# Minibinder substitutions against a VapC toxin family ribonuclease

The target is a VapC toxin family PIN domain ribonuclease from Nanopusillaceae.

Target sequence: MKKERIVIDTNVLVRATFEDYEDHQKNINILTSYDNILPEVVIYEFLGILIEYINDIDTIYRVINNLELFEIESIKIKDVKEALKMIKENNKKLSKSNLNDFILLSIVKRLNCPFITYDEDLKKIAKKYNIKILEL

Starting binder sequence: MIRGMLGWLIVQAAEADAEGLREYVEDAREAVRELFERVADEYENGEAPVVSDEDFDDLSDEELEELDDLAIEFLRRNR

This is the structural model for those sequences.
């Protein structure tokens, strides 16, 4: 049976990884139900979160090993250019956080896949660009 | 040990090759083998396999590490 391809954001990975989240199982069910695309910008953000909570390199290594199973999508220079355009169009501050968010949106737009995120502001912007948001 | 994505890994392994997975894990610790075999059986019966956090509650750290190792190794060989 062929699963729908989707792009997941960092918070889906975080909630799927740390079992003490109330909605942990819901995020596991998302990973199981779809063919998940994992953009490189999400990987770097996820690693930054992991090192805030985990001091043991062996544990981090095991978690990162699981990411090999995703379809990984590289950042292209055109994604950065589109992200900067979106930042300007939406009157957003030029910051690392906004740059990461808009690089993610530019990749989702290029892939033309549904997008899952828990960030309400990001959902509003995504809809302006005709990105399908999977509601959960 | 962080157990979060183990359920997803086990389901991915069964979806990749349920019969091959049974053979791959036949010499694993009993609790580990039984969990893989249950998920493989569920998949082959046309069910949606379910692995929840409760499935891991009675497993040792060594058993959890074996689950992770076997799932990743199997998936690497079957990609």
């Amino acid at each position: 049976m062929k699963k729908e391809r989707i792009v997941i954001d960092t918070n889906v990975l975080v909630r799927a990884t740390f079992e003490d989240y109330e909605d942990h199982q819901k995020n596991i069910n998302i990973l199981t139900s779809y063919d998940n695309i994992l953009p490189e910008v999400v990987i770097y953000e996820f690693l930054g979160i992991l090192i805030e909570y985990i001091n043991d390199i062996d544990t981090i290594y095991r978690v990162i090993n699981n990411l090999e199973l995703f379809e990984i999508e590289s950042i292209k220079i055109k994604d950065v250019k589109e992200a900067l355009k979106m930042i300007k169009e939406n009157n957003k501050k030029l910051s690392k956080s906004n740059l990461n968010d808009f690089i993610l949106l530019s990749i989702v737009k290029r892939l033309n896949c549904p997008f899952i995120t828990y960030d309400e502001d990001l959902k509003k912007i995504a809809k302006k660009y005709n990105i399908k948001i999977l509601e959960l | 040990m962080i157990r979060g994505m183990l359920g997803w890994l086990i389901v991915q392994a069964a979806e990749a090759d349920a019969e091959g997975l049974r053979e791959y894990v036949e010499d694993a610790r009993e609790a580990v083998r039984e969990l893989f075999e249950r998920v493989a059986d569920e998949y082959e019966n046309g069910e949606a396999p379910v692995v929840s956090d409760e499935d891991f509650d009675d497993l040792s750290d060594e058993e959890l590490e074996e689950l992770d190792d076997l799932a990743i190794e199997f998936l690497r060989r079957n990609r």

All structures and substitution effects described here come from computation, not from experiment.

## D53Q

With D53Q, the candidate ranks higher than the starting design. In binder helix 4, aspartate hydrogen-bonds to target H24, whereas glutamine packs against target E19. Removing a negative charge near that glutamate plausibly relieves repulsion. Binder M5 also gains contact with target T17 and F70, while binder I2 and L9 lose some packing. D53Q is carried forward.

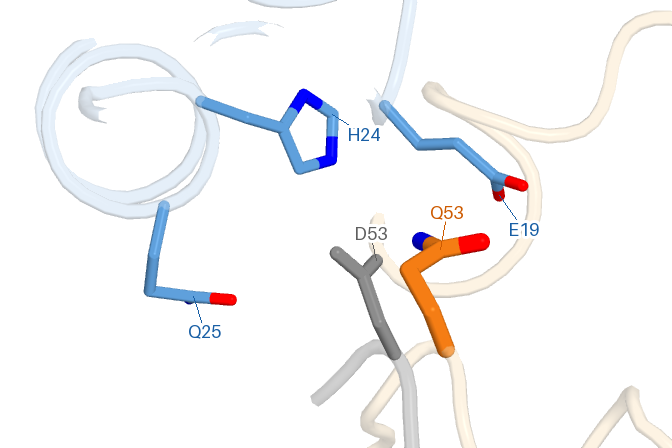
D53Q near target E19, H24 and Q25, with the old side chain in gray, the new one in orange and target residues in blue. These views use one predicted model apiece and draw its polar contacts as dashes; the discussion ignores those that don't recur across predictions.

## S52L

S52L leaves predicted binding essentially unchanged. Neither serine nor leucine makes a lasting contact with the target from this binder loop, although the neighboring Q53 now rests against target H24. The substitution is not kept.

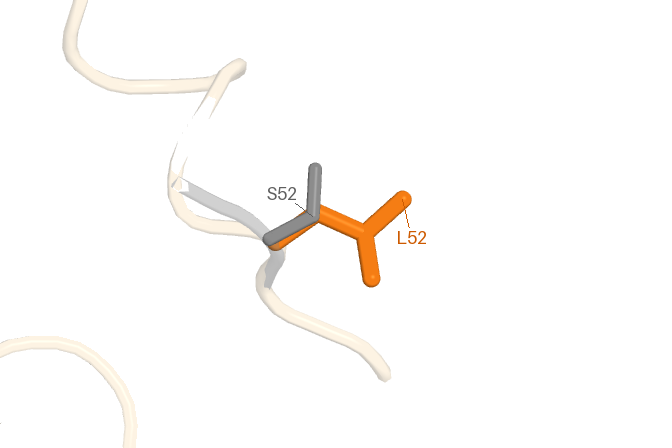
S52L, with no target residue close enough to be shown.

## G4K

G4K scores far below the best design so far. Glycine, in the binder's N-terminal loop, uses its backbone to hydrogen-bond to the backbone of target T17 and to target H24. With lysine, the binder can no longer be placed reliably on the target. Such a close backbone approach probably leaves no room for a long side chain, and glycine stays.

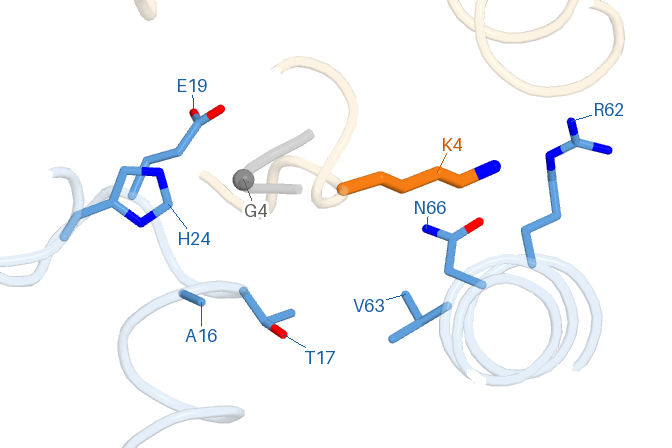
G4K among target A16, T17, E19, H24, R62, V63 and N66.

## I2V

The I2V candidate ranks level with the best design so far. Isoleucine reaches from the N-terminal loop to target T17, F18, I54 and V63. Valine trades I54 for target T59 and holds the rest, suggesting that this largely hydrophobic patch accepts either branched side chain. Isoleucine is retained.

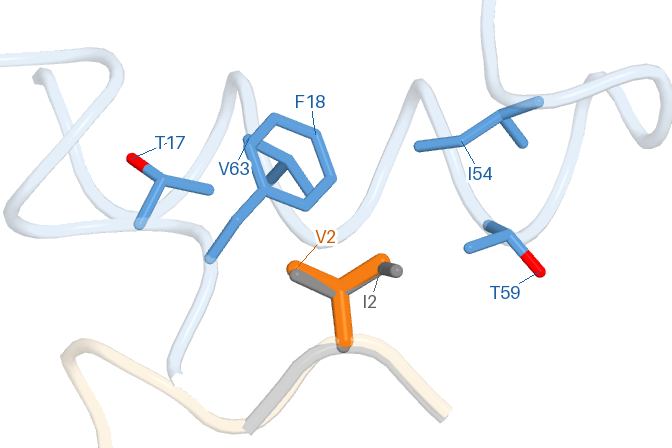
I2V beside target T17, F18, I54, T59 and V63.

## R3H

R3H brings a large predicted loss. The binder's loop arginine lies against target E19 and forms a salt bridge with it, while the histidine candidate has no dependable modelled position on the target. Histidine is shorter and mostly neutral, so it likely cannot replace that charge pairing. Arginine stays.

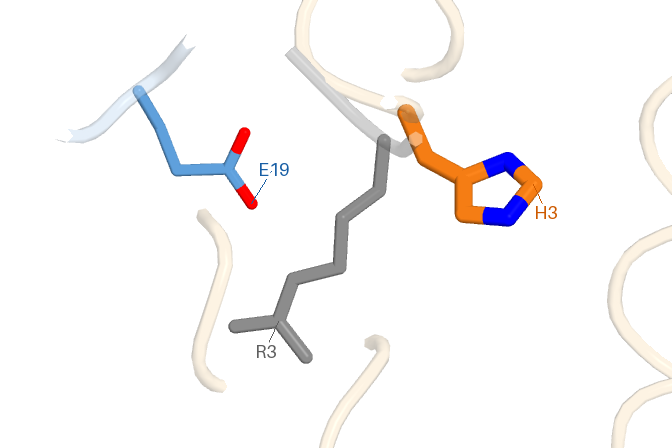
R3H next to target E19.

## I72M

Predicted binding is improved by I72M. From binder helix 5, isoleucine only grazes target N65, N66 and L69, but methionine settles against them. Its longer, unbranched side chain seems to bridge the gap to this target helix. Binder I2 and L9 also regain packing on target T59 and N66, respectively, and binder Q53 hydrogen-bonds to target E19. I72M joins D53Q in the best design so far.

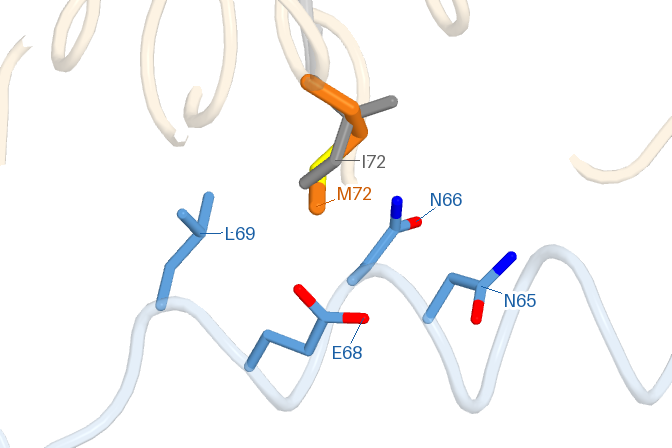
I72M facing target N65, N66, E68 and L69.

## E65L

E65L makes no appreciable difference to the ranking. Glutamate and leucine both lie against target R62 from binder helix 5. The glutamate is not modelled in a salt bridge, which may be why its charge is dispensable. The substitution is set aside.

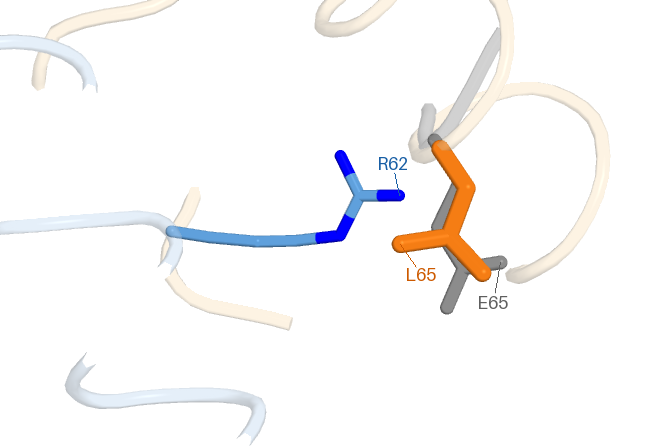
E65L beside target R62.

## M5F

The M5F candidate is predicted to bind more weakly than the best design so far. Methionine in binder helix 1 touches target A16 and N66, and phenylalanine extends this to target L13, L31 and L67. However, binder G4 loses its hydrogen bonds to target T17 and H24, and binder M1 leaves target R62. The rigid ring may win its extra packing by displacing the adjacent loop. Methionine is kept.

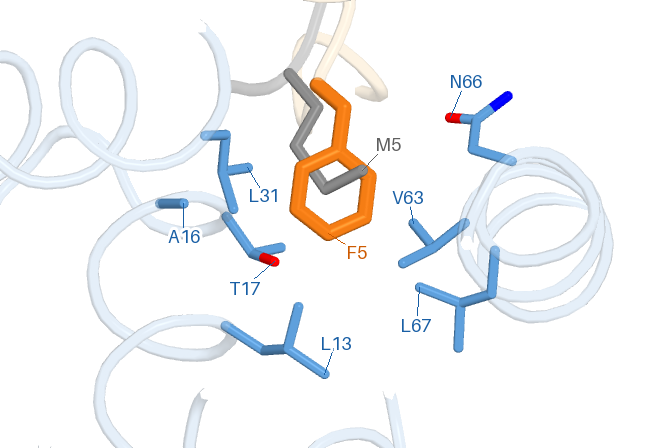
M5F among target L13, A16, T17, L31, V63, N66 and L67.

## S52L with D53Q/I72M

On the design that now includes I72M, S52L gives a predicted gain. Serine brushes target Q25, leucine has no persistent target contact, and binder Q53 loses its hydrogen bond to target E19. These contacts do not explain the gain, or why the same substitution was neutral earlier. The best design so far becomes S52L/D53Q/I72M.

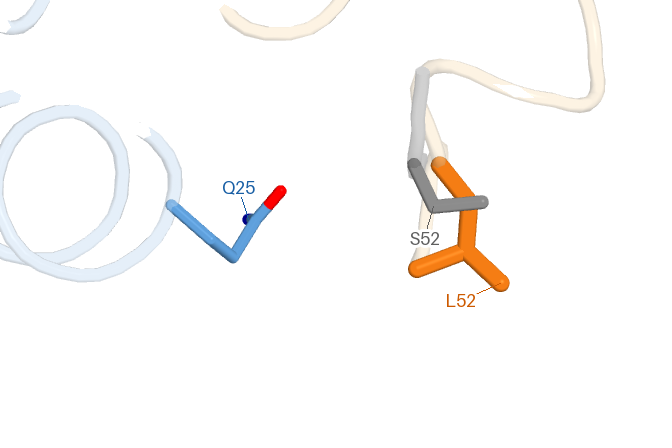
S52L near target Q25.

## L9V

L9V scores about the same as the best design so far. Valine in binder helix 1 preserves leucine's packing against target N66 and L69, so a smaller aliphatic side chain appears sufficient. Nearby contacts shift in both directions: binder M5 gains target I28 and L31, for example, while binder G4 loses its hydrogen bond to target H24. Leucine remains.

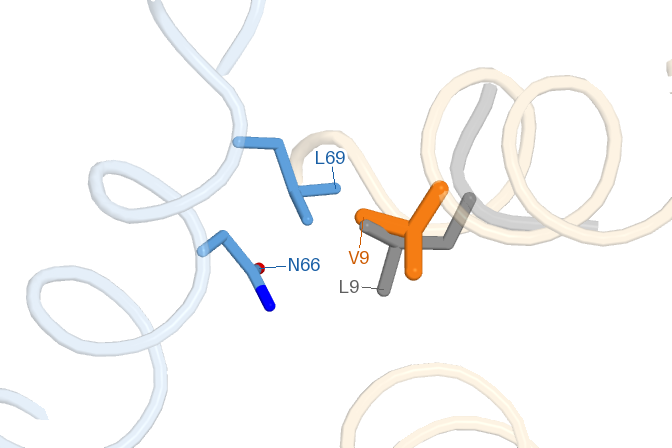
L9V facing target N66 and L69.

## W8L

With W8L, predicted binding is about unchanged. Tryptophan in binder helix 1 covers target L31, T32, L69 and F70 and hydrogen-bonds to the L31 backbone. Leucine covers the same residues without that bond, while binder M72 and L75 lose contact with target L69. Hydrophobic coverage therefore seems to matter more than the hydrogen bond. W8L is not adopted.

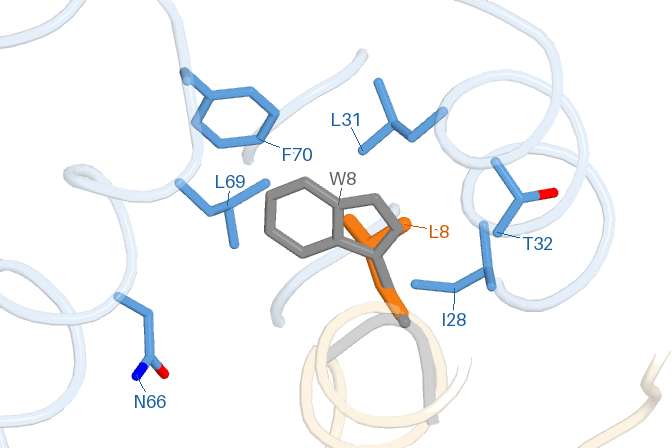
W8L among target I28, L31, T32, N66, L69 and F70.

## R79F

The R79F candidate ranks far lower than the best design so far. At the binder's C-terminus, both arginine and phenylalanine lie against target L69. Binder M5 and V11 gain packing, while binder G4 loses its hydrogen bond to target H24 and binder Q53 leaves target E19. These shifts hardly account for so large a drop, though the loss of a positive charge near target E68 may contribute. Arginine stays.

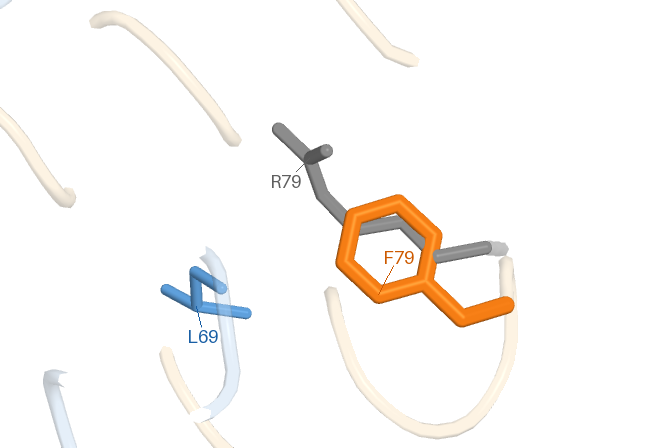
R79F next to target L69.

## R79E

R79E also reduces predicted binding, though by less than R79F. Glutamate gives up arginine's packing on target L69 and only skims target E68, which carries the same charge. Both replacements are consistent with a preference for a positive side chain here, but charge alone does not explain why phenylalanine fares worse. Arginine is again retained.

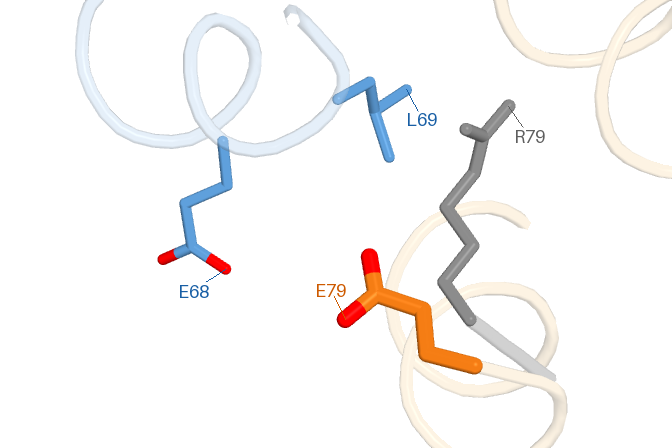
R79E near target E68 and L69.

## L9Y

L9Y is predicted to bind much more weakly. Tyrosine still meets target N66 and L69, as leucine does, but binder W8 loses its hydrogen bond to the target L31 backbone, and the packing of binder I2 and M5 rearranges. Since W8L tolerates losing that bond, it is unlikely to be the whole cause. Valine is accepted at position 9, so the bulky ring may be crowding the interface. Leucine is kept.

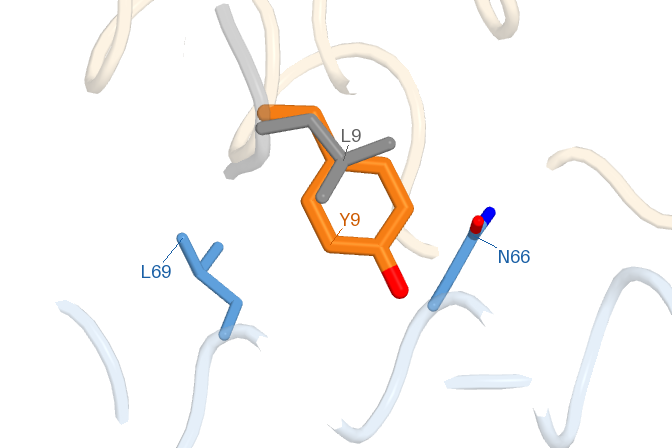
L9Y against target N66 and L69.

## R76K

R76K yields neither a predicted gain nor a loss. From binder helix 5, lysine reproduces arginine's hydrogen bond to target N65 and salt bridge with target E68, and it also packs against E68. Either long, positive side chain appears to serve. The design keeps arginine.

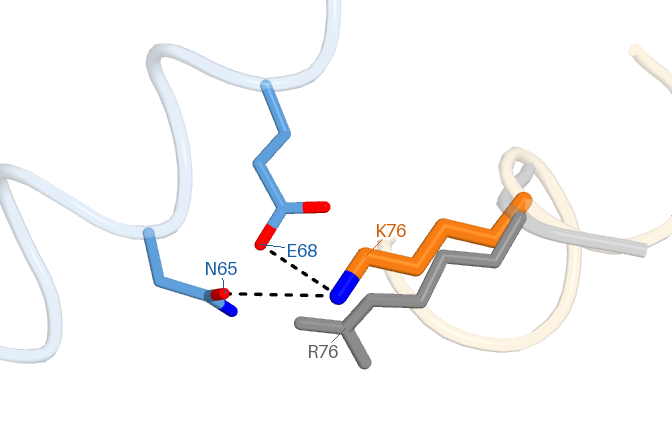
R76K beside target N65 and E68.

## L75A

The L75A candidate scores above the best design so far. Despite its size, alanine in binder helix 5 still contacts target L69, as leucine does. Binder helix 1 makes new contacts, with Q12 reaching target L69, V11 reaching target T32, and M5 exchanging target N66 for F70. Trimming the side chain may let that helix seat better. L75A is carried forward with S52L/D53Q/I72M.

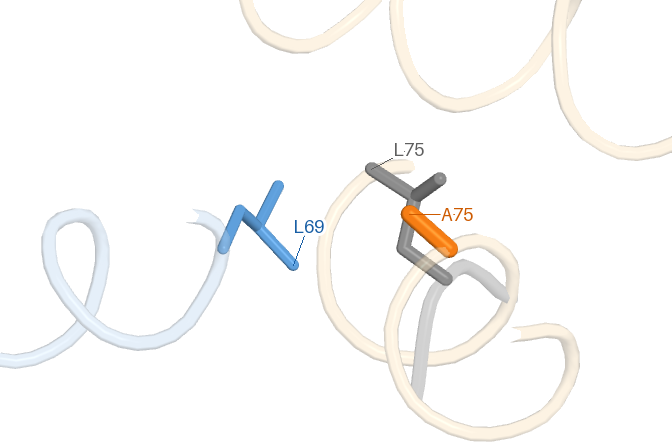
L75A next to target L69.

## W8D

W8D causes a large predicted loss. Tryptophan's packing on target L31, T32, L69 and F70 and its hydrogen bond to the L31 backbone give way to a complex that cannot be modelled with confidence. Given that leucine is tolerated here, the likely problem is a short, charged side chain on a mostly hydrophobic surface. Tryptophan stays.

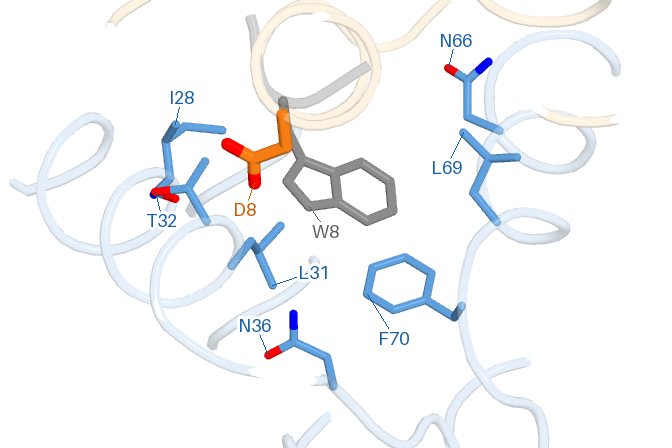
W8D, laid onto the earlier design's pose, among target I28, L31, T32, N36, N66, L69 and F70.

## P49I

P49I ranks on a par with the best design so far. Neither proline nor isoleucine in this binder loop stays in contact with the target. Binder G4 loses its backbone hydrogen bond to target T17 without an evident cost. The substitution is not kept.

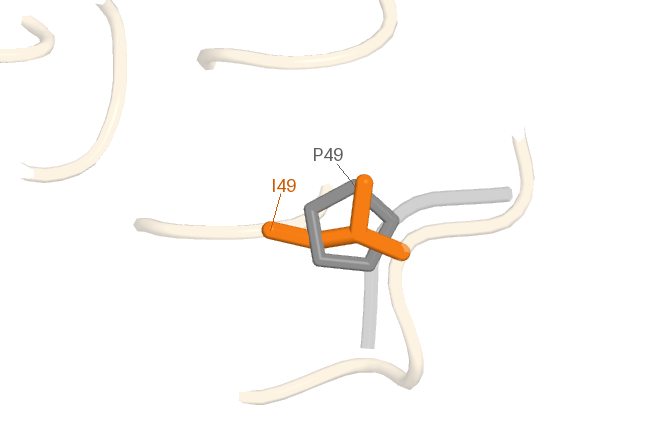
P49I, with no target residue near enough to be drawn.

## S52L/D53Q/I72M/L75A

The best design overall carries S52L/D53Q/I72M/L75A. It ranks far higher than the starting design, and its interface is predicted with confidence.

Final binder sequence: MIRGMLGWLIVQAAEADAEGLREYVEDAREAVRELFERVADEYENGEAPVVLQEDFDDLSDEELEELDDLAMEFARRNR

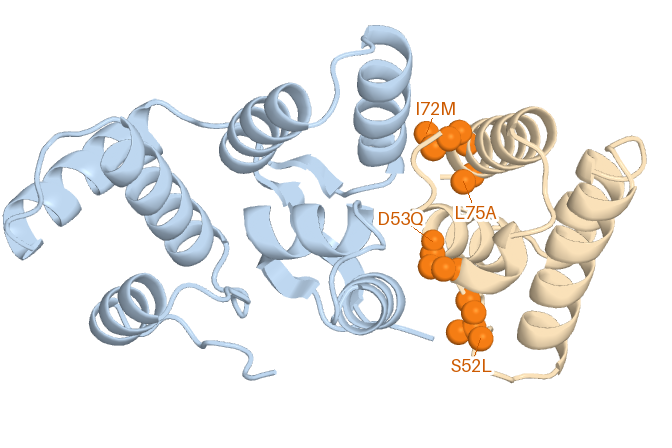
The whole final complex, with the target in pale blue, the binder in pale orange and the side chains that differ from the start as orange spheres.

## What the predictions favor against this target

In the binder's N-terminal loop, the predictions favor isoleucine or valine at position 2 against the patch around target T17 and V63, arginine at 3 to pair with target E19, and glycine at 4 for a close backbone approach to target T17 and H24. Neutral glutamine is preferred to aspartate at binder position 53, beside target E19 and H24.

Binder helix 1 does best with hydrophobic side chains of suitable shape: flexible methionine at 5, tryptophan or leucine at 8 over target L31, T32, L69 and F70, and leucine or valine at 9. In binder helix 5, methionine at 72 and alanine at 75 suit the surface around target L69, and arginine or lysine at 76 pairs with target E68. Arginine is favored at 79, where the final model shows it hydrogen-bonding to the backbone of target E68 and F70.

The final model also has salt bridges from binder D68 and D69 to target R62, and from binder E15 to target K3, although no candidate tests them. Binder positions 49 and 65 tolerate the hydrophobic replacements tried, and the benefit of leucine at 52 appears in only one background.

The predictions argue against histidine at binder position 3, lysine at 4, aromatic rings at 5 or 9, aspartate at 8, and phenylalanine or glutamate at 79. Extra packing is not enough for a predicted gain, particularly when it seems to disturb neighboring contacts.